The binder covers a mostly strand-and-loop surface of glycine cleavage system H protein, with a short helix at one edge. Small and aliphatic side chains fill much of this patch, and charged and polar ones line its rim. The binder is an antibody Fv. All structures and outcomes here are computational, with a prediction rather than an assay deciding each comparison.

Target sequence: MLAPPRTHEHSGATMPSPSTCRYTDSHEWFLPEGDTVKVGITQFAANELTDITFVGMKPAGTAVSSGSSLGEVESVKTTSDIYSVLAGTIVEINAAAANDPSLLNSDPFGKGWLVKLKVSDTTALTRLMDSATYDAKHPVD

Starting binder: VH: QITLKESGPTLVKPTQTLTLTCTFSGFSLSTDDVTISWIRQPPGKALEWLASIDQYDEKLYNPSLKSRLTVTKDTSKNQVVLTMTNMDPVDTATYYCARFDESGLGYWGQGTLVTVSS VL: DIQMTQSPSSLSTSVGDRVTITCRASQDISKKLAWYQQKPGKAPKLLIYDATNLYSGVASRFSGSGSGTDFTFTISSLQPEDVATYFCQQYMFLPWTFGQGTKLEIK

A model of the two together, with the target as the first chain:
């Protein structure tokens, strides 16, 4: 069994969206980690925003309802709210992203995470897209 | 007008369980994105956050005290209840309930002094 | 836990003087810092949130500045009713933590 050669098409390294996350049509990712859920924006969203210059997340201890804003990011083009599909409470904010918003452009799934939520009902995660479905809808060029 | 008021015993013996009730008005835990927090202040000392609860029954506890604390709510009565087990004289403090939103702890009850003494 | 260190622990000054109180966080808390006033036997009163924003109904002589780990609270011209203990609180991380306070008195 041999993989066919694709000599006229050079695949550059593309970073698929992590398979451990769940994804929304508004381009947030959600990653369960123990009793919390980590939240950030996708590489696609960061690319669409261009240079991100400001990250302003709501403080730790803030209750949020499903569909409510967790805070905002600003870029040279626009200001966008970051939404939560999950009802819960913000328990941690990424200080590094607040101090260096470019982390959302350079490392959106790693150092560019935004908040951690404490959530008792994670049922909404089961209705979110997996990485394969999300990447098919939102290819990163 | 937003108000909060703490009620419960003012004297507790060592090893007993403390139960405090926060009764509030002017907002609702069923519709507003706020938390009710319990915060204590030993005489002459810094404030210490104990626990919080929101409209979704998400409960947060200070890890240093988590094994001793339970927070619950009764939304229909506009009440939040704190239970703290195995009280000790070092737990003597004024206990406050307060409302947190994204601007901080903007609304506080008057506080209730709880003395733990035999 | 984030330690909040206030300076000075107490201060005695005259009506009309400028008062400056500092607060240092043991880790970067961005601007997630509040300042409170507490009079004897009373609950705390929120004065400043997000390091610099004046809370509703608070007199304009109160102000705050700073970001990261170093924060300053200022009363531009001390009034007799400002006799109180002042303390900071961080809310970047749980557990929320508070400074020990600065007791402000008038000479």

The prefixes H: and L: mark the binder's heavy and light chains, and residues without a prefix belong to the target. Numbering is sequential along each chain and follows no antibody scheme. Each step mutates the incumbent, the best design so far, and only improvements are carried forward.

At the start, CDR-H3 and CDR-L3 meet over the stretch from Lys58 to Thr62. CDR-H2 reaches Thr89 and the segment from Lys118 to Ser120, while the light chain follows the strand from Val91 to Ile93 out to the helix bearing Ala95 and Asn99.

Step 1 mutates H:Asp33 to Gly, H:Thr35 to Ile and H:Ile36 to Val, all in CDR-H1. H:Asp33 grazes Ala63, Val64, Ser65 and Ser68, H:Thr35 rests on Ala63, and H:Ile36 has no consistent target contact. In this binder, the mutations are predicted not to alter binding. H:Gly33 makes a backbone hydrogen bond with Ala63, but H:Ile35 only skims Gly61 and Thr89, and packing on Val91 and Thr62 is reduced. The gains and losses may cancel.

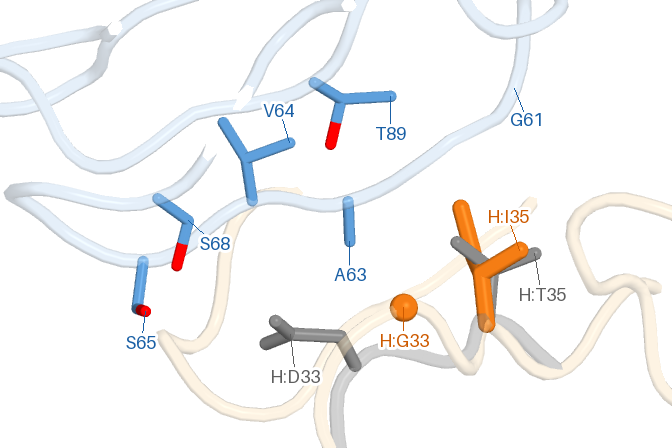
H:Asp33 to Gly and H:Thr35 to Ile near Gly61, Ala63, Ser65 and Thr89, with old side chains gray, new ones orange and target residues blue. Only one of the repeated predictions is pictured each time, with dashes for its possible hydrogen bonds; the text counts only contacts that most of the models share.

Step 2 mutates H:Phe100 to Gln in CDR-H3, where the ring lies across Pro59, Gly61 and Thr62. Following this mutation, the complex is predicted to be far less stable. The glutamine keeps Gly61 and hydrogen-bonds to the Ala60 backbone, but leaves Pro59 and Thr62. A polar bond probably cannot replace a broad nonpolar face over these small residues.

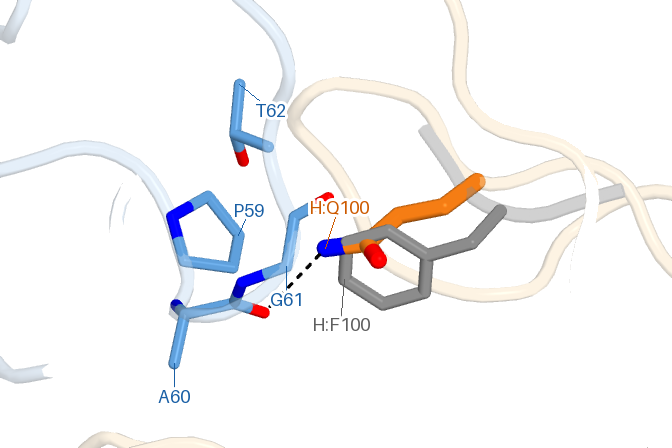
H:Phe100 to Gln, with Pro59, Ala60, Gly61 and Thr62.

Step 3 mutates H:Leu60 to Asn, L:Lys32 to Val and L:Trp96 to Met. The CDR-H2 leucine sits against Thr89, Val91 and Lys118. The CDR-L1 lysine bonds to the Met57 backbone and touches Pro59 and Ile93, and the CDR-L3 tryptophan covers Ala60 and Gly61 while bonding to the Ala60 backbone. Together the mutations make the binder bind far worse in the prediction. The variant cannot be placed reliably on the target, so its contacts are unknown and no single mutation can be blamed.

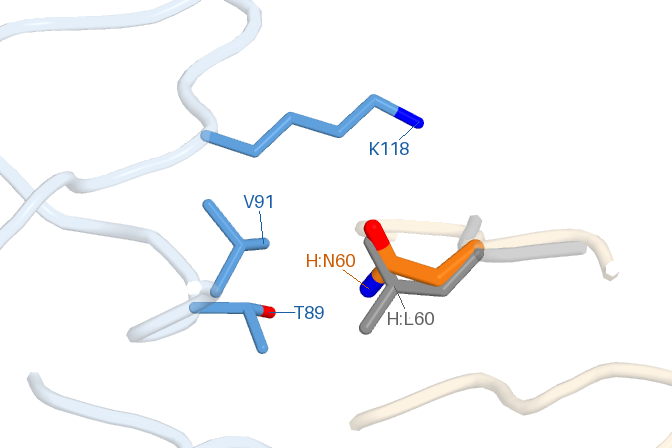
H:Leu60 to Asn, with Thr89, Val91 and Lys118.

Step 4 mutates L:Ser30 to Asp in CDR-L1, where the serine just reaches Ala98 and Asn99 on the helix. Predicted binding is essentially unaltered. The aspartate settles against Ala98, while L:Asp28 loses its hydrogen bond to Asn99, which looks like an even trade.

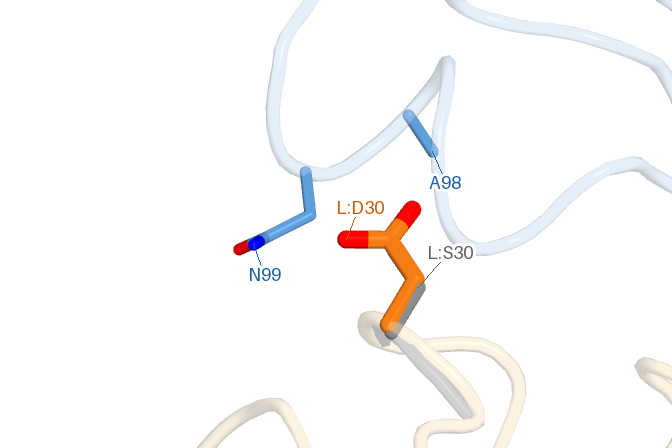
L:Ser30 to Asp, beside Ala98 and Asn99.

Step 5 mutates L:Leu94 to Ala in CDR-L3, where the leucine leans on Val91. The modelled complex is much less stable afterwards. The alanine still touches Val91 and makes a backbone hydrogen bond with it, so the contacts alone do not explain the drop. A methyl group may simply bury too little of this hydrophobic spot.

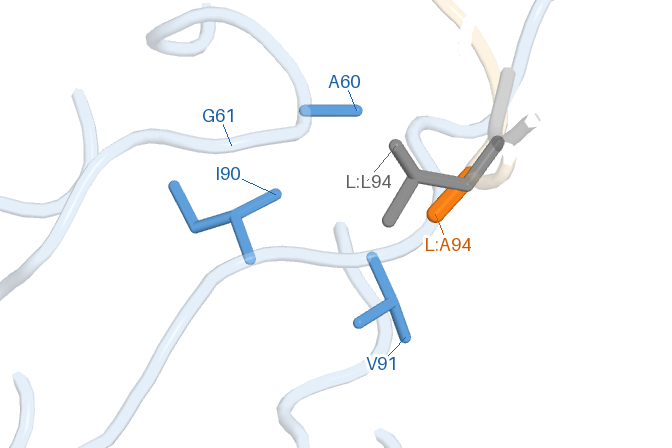
L:Leu94 to Ala, with Ala60, Gly61, Ile90 and Val91.

Step 6 mutates H:Thr35 to Ile, H:Glu58 to Ser and H:Phe100 to His. The threonine touches Ala63, and the phenylalanine covers Pro59, Gly61 and Thr62. The CDR-H2 glutamate forms a salt bridge with Lys118, lies against Val119 and Ser120, and hydrogen-bonds to Ser120. This set is expected to make the binder bind far worse. No dependable bound arrangement emerges. A more polar ring at H:100 would fit the loss seen with glutamine, but its effect is not isolated.

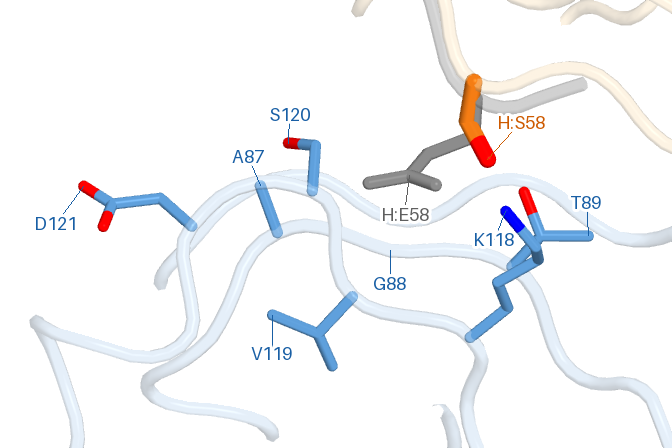
H:Glu58 to Ser, with Thr89, Lys118, Val119 and Ser120.

Step 7 mutates H:Leu60 to Lys, replacing the side chain that lies on Thr89, Val91 and Lys118. In this binder, the mutation sharply reduces predicted binding. The Fv's placement is too uncertain to give contacts. A plausible cause is that lysine brings a positive charge close to both nonpolar Val91 and the like-charged Lys118.

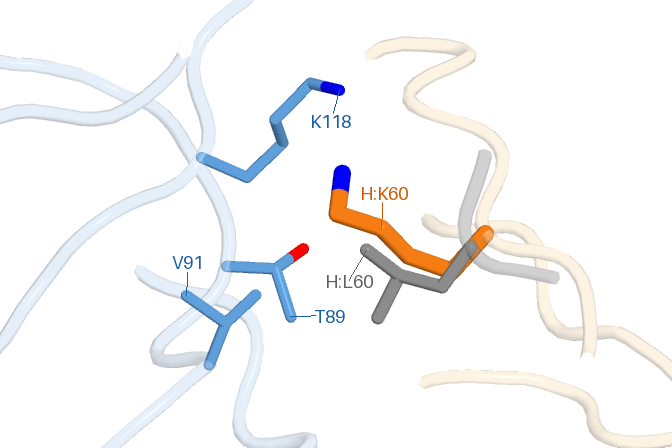
H:Leu60 to Lys, with Thr89, Val91 and Lys118.

Step 8 mutates H:Asp33 to Asn, at a position in light contact with Ala63, Val64, Ser65 and Ser68. Following the mutation, the computed complex is about equally stable. The asparagine makes a backbone hydrogen bond with Ala63 and touches Thr62, which H:Phe100 releases. The negative charge here appears dispensable.

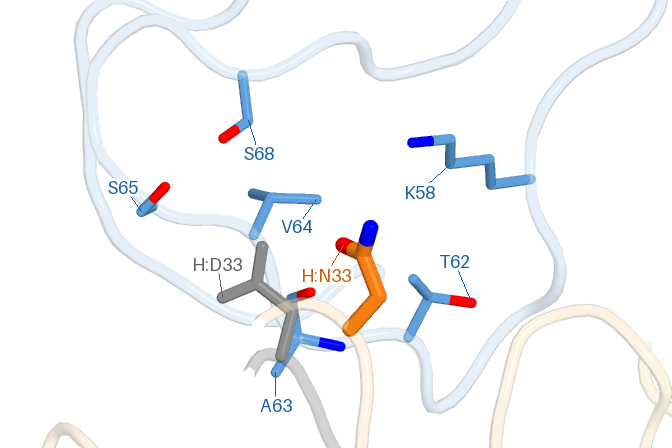
H:Asp33 to Asn, near Thr62, Ala63, Val64 and Ser65.

Step 9 mutates H:Asp54 to Asn in CDR-H2 and L:Asp28 to Glu in CDR-L1. H:Asp54 touches Ala63 and hydrogen-bonds to Thr89, and L:Asp28 hydrogen-bonds to Asn99. The pair is predicted to make the binder bind better, and this variant becomes the incumbent. H:Asn54 keeps the aspartate's contacts, whereas L:Glu28 only brushes Ala95 and Asn99. Packing against Lys118 passes from H:Leu60 to H:Glu58, and L:Phe93 leaves Glu92. These shifts do not obviously explain the gain. A neutral amide may be easier to bury at H:54, though neither mutation is tested alone.

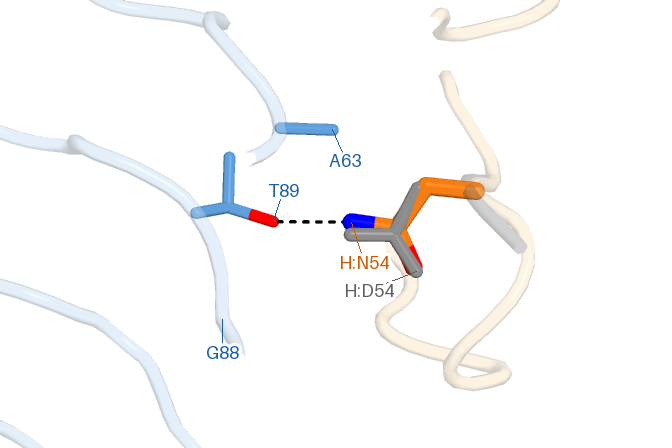
H:Asp54 to Asn, with Ala63, Gly88 and Thr89.

Step 10 mutates H:Glu58 to Tyr and L:Glu28 to His. H:Glu58 runs along Lys118, Val119 and Ser120 and hydrogen-bonds to the serine, while L:Glu28 lies at the fringe of Ala95 and Asn99. The mutations reduce predicted binding and are dropped. The tyrosine lies on Thr89, Val91 and Lys118, and the histidine bonds to Asn99. Despite some new CDR-L3 packing, the Ser120 bonds go, as do the backbone bond from H:Lys59 to Lys118 and the contact of L:Trp96 with Gly61. The bulky tyrosine may shift CDR-H2, but the histidine could also contribute.

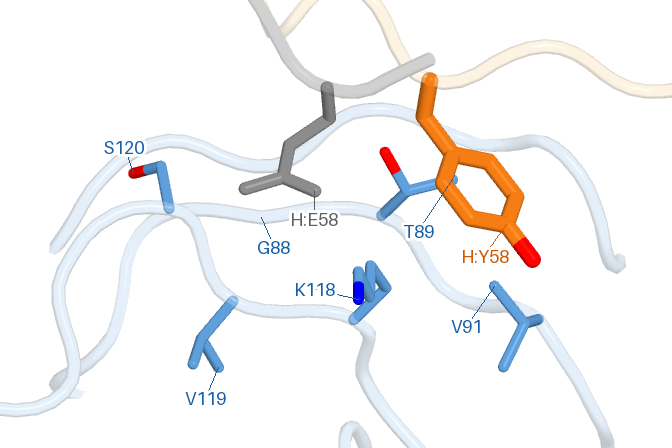
H:Glu58 to Tyr, with Thr89, Val91, Lys118 and Ser120.

Step 11 mutates L:Ser30 to Phe, where the serine now only grazes Ala98. Following this mutation, the complex is predicted to be more stable, and the variant takes over as incumbent. The ring lies along Ala95, Ala98 and Asn99. Heavy-chain contacts also adjust, with H:Asp33 reaching Ser65 and H:Glu58 trading Lys118 for Gly88. Phenylalanine probably buries more of the helix's alanine face than serine or aspartate can.

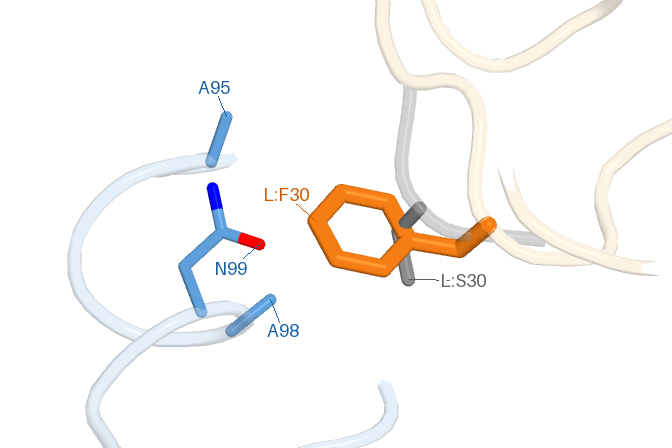
L:Ser30 to Phe, beside Ala95, Ala98 and Asn99.

Step 12 mutates H:Glu58 to Val, L:Glu28 to Asp and L:Phe93 to Lys. In the incumbent, H:Glu58 touches Gly88 and Val119 and hydrogen-bonds to Thr89 and Ser120. L:Glu28 scarcely reaches Asn99, and L:Phe93 in CDR-L3 skims Ala60 and Ala95. The set makes the binder bind better in the prediction, and all three mutations are carried forward. The valine fits against Gly88, Lys118 and Ser120, the aspartate touches Ala95 and regains the Asn99 bond, and the lysine rests on Glu92. H:Asn54 gains a bond to the Gly88 backbone, though CDR-H2 loses backbone bonds to Lys118 and Ser120. Compact packing at H:58 and a positive charge near Glu92 may both help, but the credit belongs to the set.

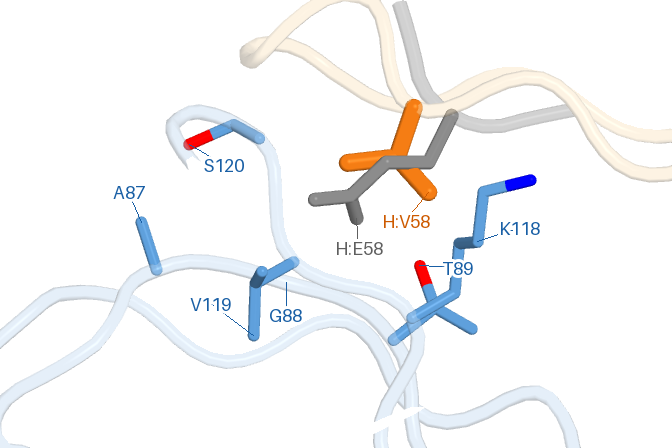
H:Glu58 to Val, with Gly88, Thr89, Lys118 and Ser120.

Step 13 mutates H:Glu102 to Met in CDR-H3, where the glutamate lies against Lys58 and forms a salt bridge with it. In this binder, the mutation does not appreciably alter predicted binding. Methionine keeps the packing without the charge, which suggests that the salt bridge adds little, as is common for ion pairs near solvent.

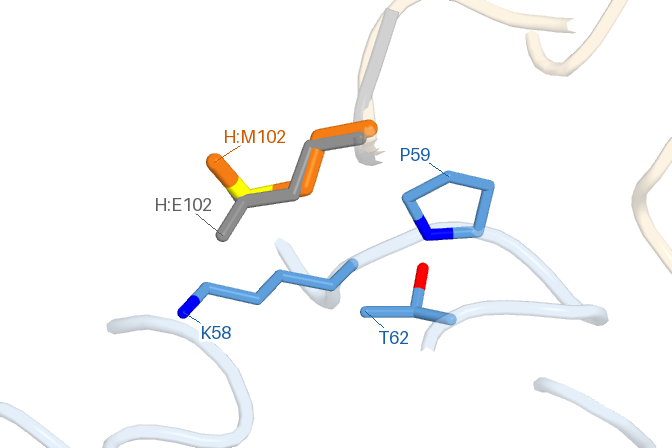
H:Glu102 to Met, with Lys58, Pro59 and Thr62.

Step 14 mutates H:Tyr56 to Met in CDR-H2, where the ring rests on the loop residues Ser65 and Ala87. The modelled complex is about as stable as before. Methionine retains Ala87 and gives up Ser65, so a flexible nonpolar side chain seems sufficient here.

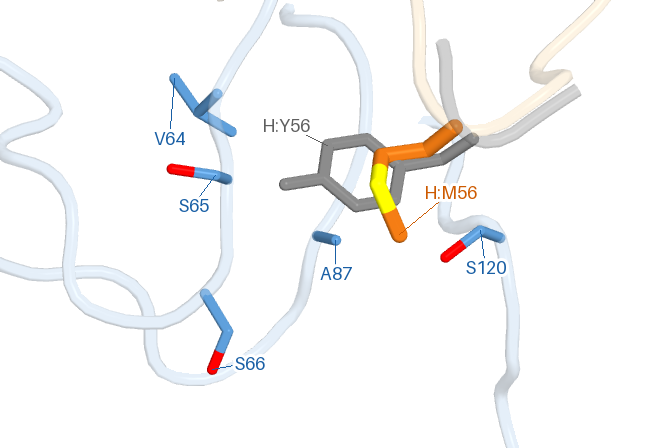
H:Tyr56 to Met, near Ser65, Ala87 and Ser120.

Step 15 mutates H:Thr35 to Val, H:Glu102 to Ser and L:Lys93 to Ile. The threonine now hydrogen-bonds to the Gly61 backbone, the glutamate pairs with Lys58, and the lysine touches Glu92. With these mutations, the binder is expected to bind much the same. The valine touches Ala63, the serine only brushes Pro59 and Thr62, and the isoleucine stays on Glu92. Unless opposing effects cancel, neither the threonine hydroxyl nor the charges matter much.

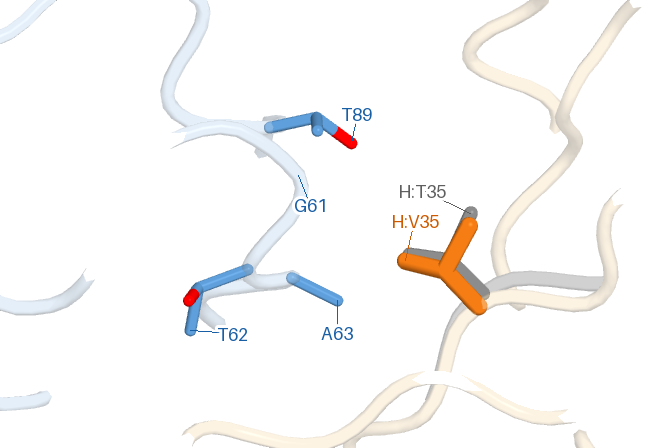
H:Thr35 to Val, with Gly61, Thr62, Ala63 and Thr89.

Step 16 mutates L:Asp28 to Ser and L:Leu94 to Val. The aspartate touches Ala95 and bonds to Asn99, and the leucine meets Val91 through both packing and a backbone hydrogen bond. The pair leaves predicted binding about where it was. Serine keeps the Asn99 bond, and valine preserves the Val91 interactions. Given the result with alanine, branched aliphatic bulk is probably what counts at L:94.

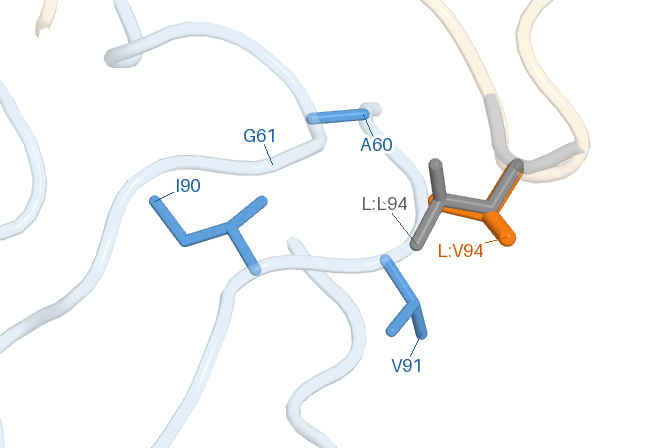
L:Leu94 to Val, with Ala60, Gly61, Ile90 and Val91.

Step 17 mutates L:Met92 to Leu in CDR-L3, where methionine lies against Ile93 and Ala95 and shares a backbone hydrogen bond with Ile93. Following the mutation, the computed complex is about equally stable, and the incumbent stays. Leucine makes the same contacts, presumably because it is similar in size and hydrophobicity.

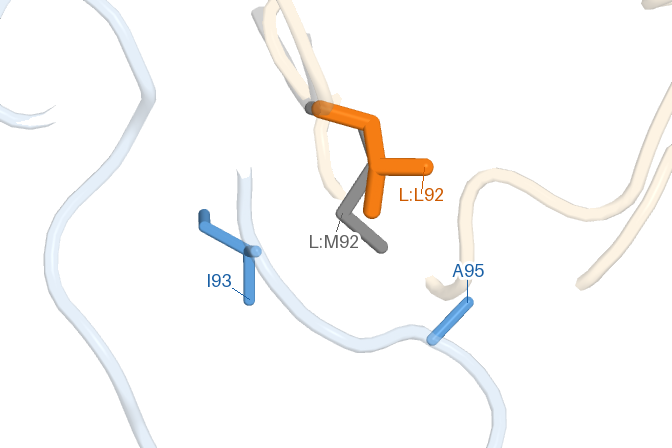
L:Met92 to Leu, beside Ile93 and Ala95.

The best design of the series is the variant from step 12, predicted to bind far better than the start. It carries H:Asp54 to Asn, H:Glu58 to Val, L:Ser30 to Phe and L:Phe93 to Lys, with L:28 back at its original aspartate.

Final binder: VH: QITLKESGPTLVKPTQTLTLTCTFSGFSLSTDDVTISWIRQPPGKALEWLASINQYDVKLYNPSLKSRLTVTKDTSKNQVVLTMTNMDPVDTATYYCARFDESGLGYWGQGTLVTVSS VL: DIQMTQSPSSLSTSVGDRVTITCRASQDIFKKLAWYQQKPGKAPKLLIYDATNLYSGVASRFSGSGSGTDFTFTISSLQPEDVATYFCQQYMKLPWTFGQGTKLEIK

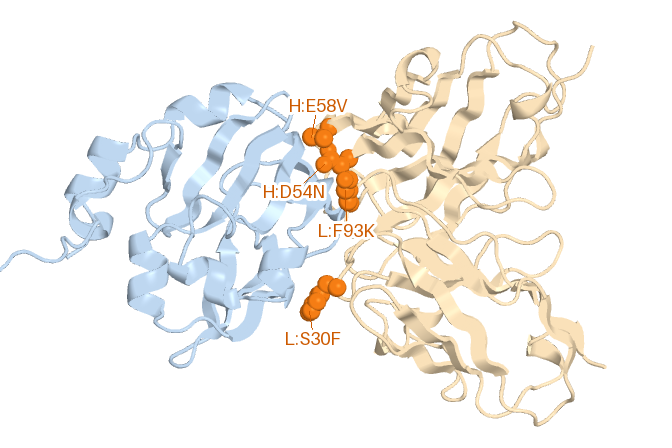
The whole final complex, with the target pale blue, the binder pale orange and the side chains that differ from the start as orange spheres.

The predictions favor a binder that covers this target's small and aliphatic residues with nonpolar side chains. The clearest preferences are for phenylalanine at H:100 over the stretch from Pro59 to Thr62, leucine at H:60 against Thr89 and Val91, and leucine or valine at L:94 on Val91. An aromatic ring at L:30 adds useful coverage of the helix at Ala98. L:Lys32 and L:Trp96 bond to the target backbone and are sensible to keep, although they are only tested in combination. Neutral asparagine at H:54 and compact valine at H:58 are likewise favored only as parts of sets.

There is more freedom at H:33, H:35, H:56, H:102, L:28 and L:93, and L:92 accepts leucine as readily as methionine. Matching the charges of Lys58 and Glu92 appears optional. The predictions argue against glutamine at H:100, a positive charge at H:60, trimming L:94 to alanine and, less certainly, a large ring at H:58. On this surface, a new hydrogen bond is unlikely to repay lost hydrophobic packing.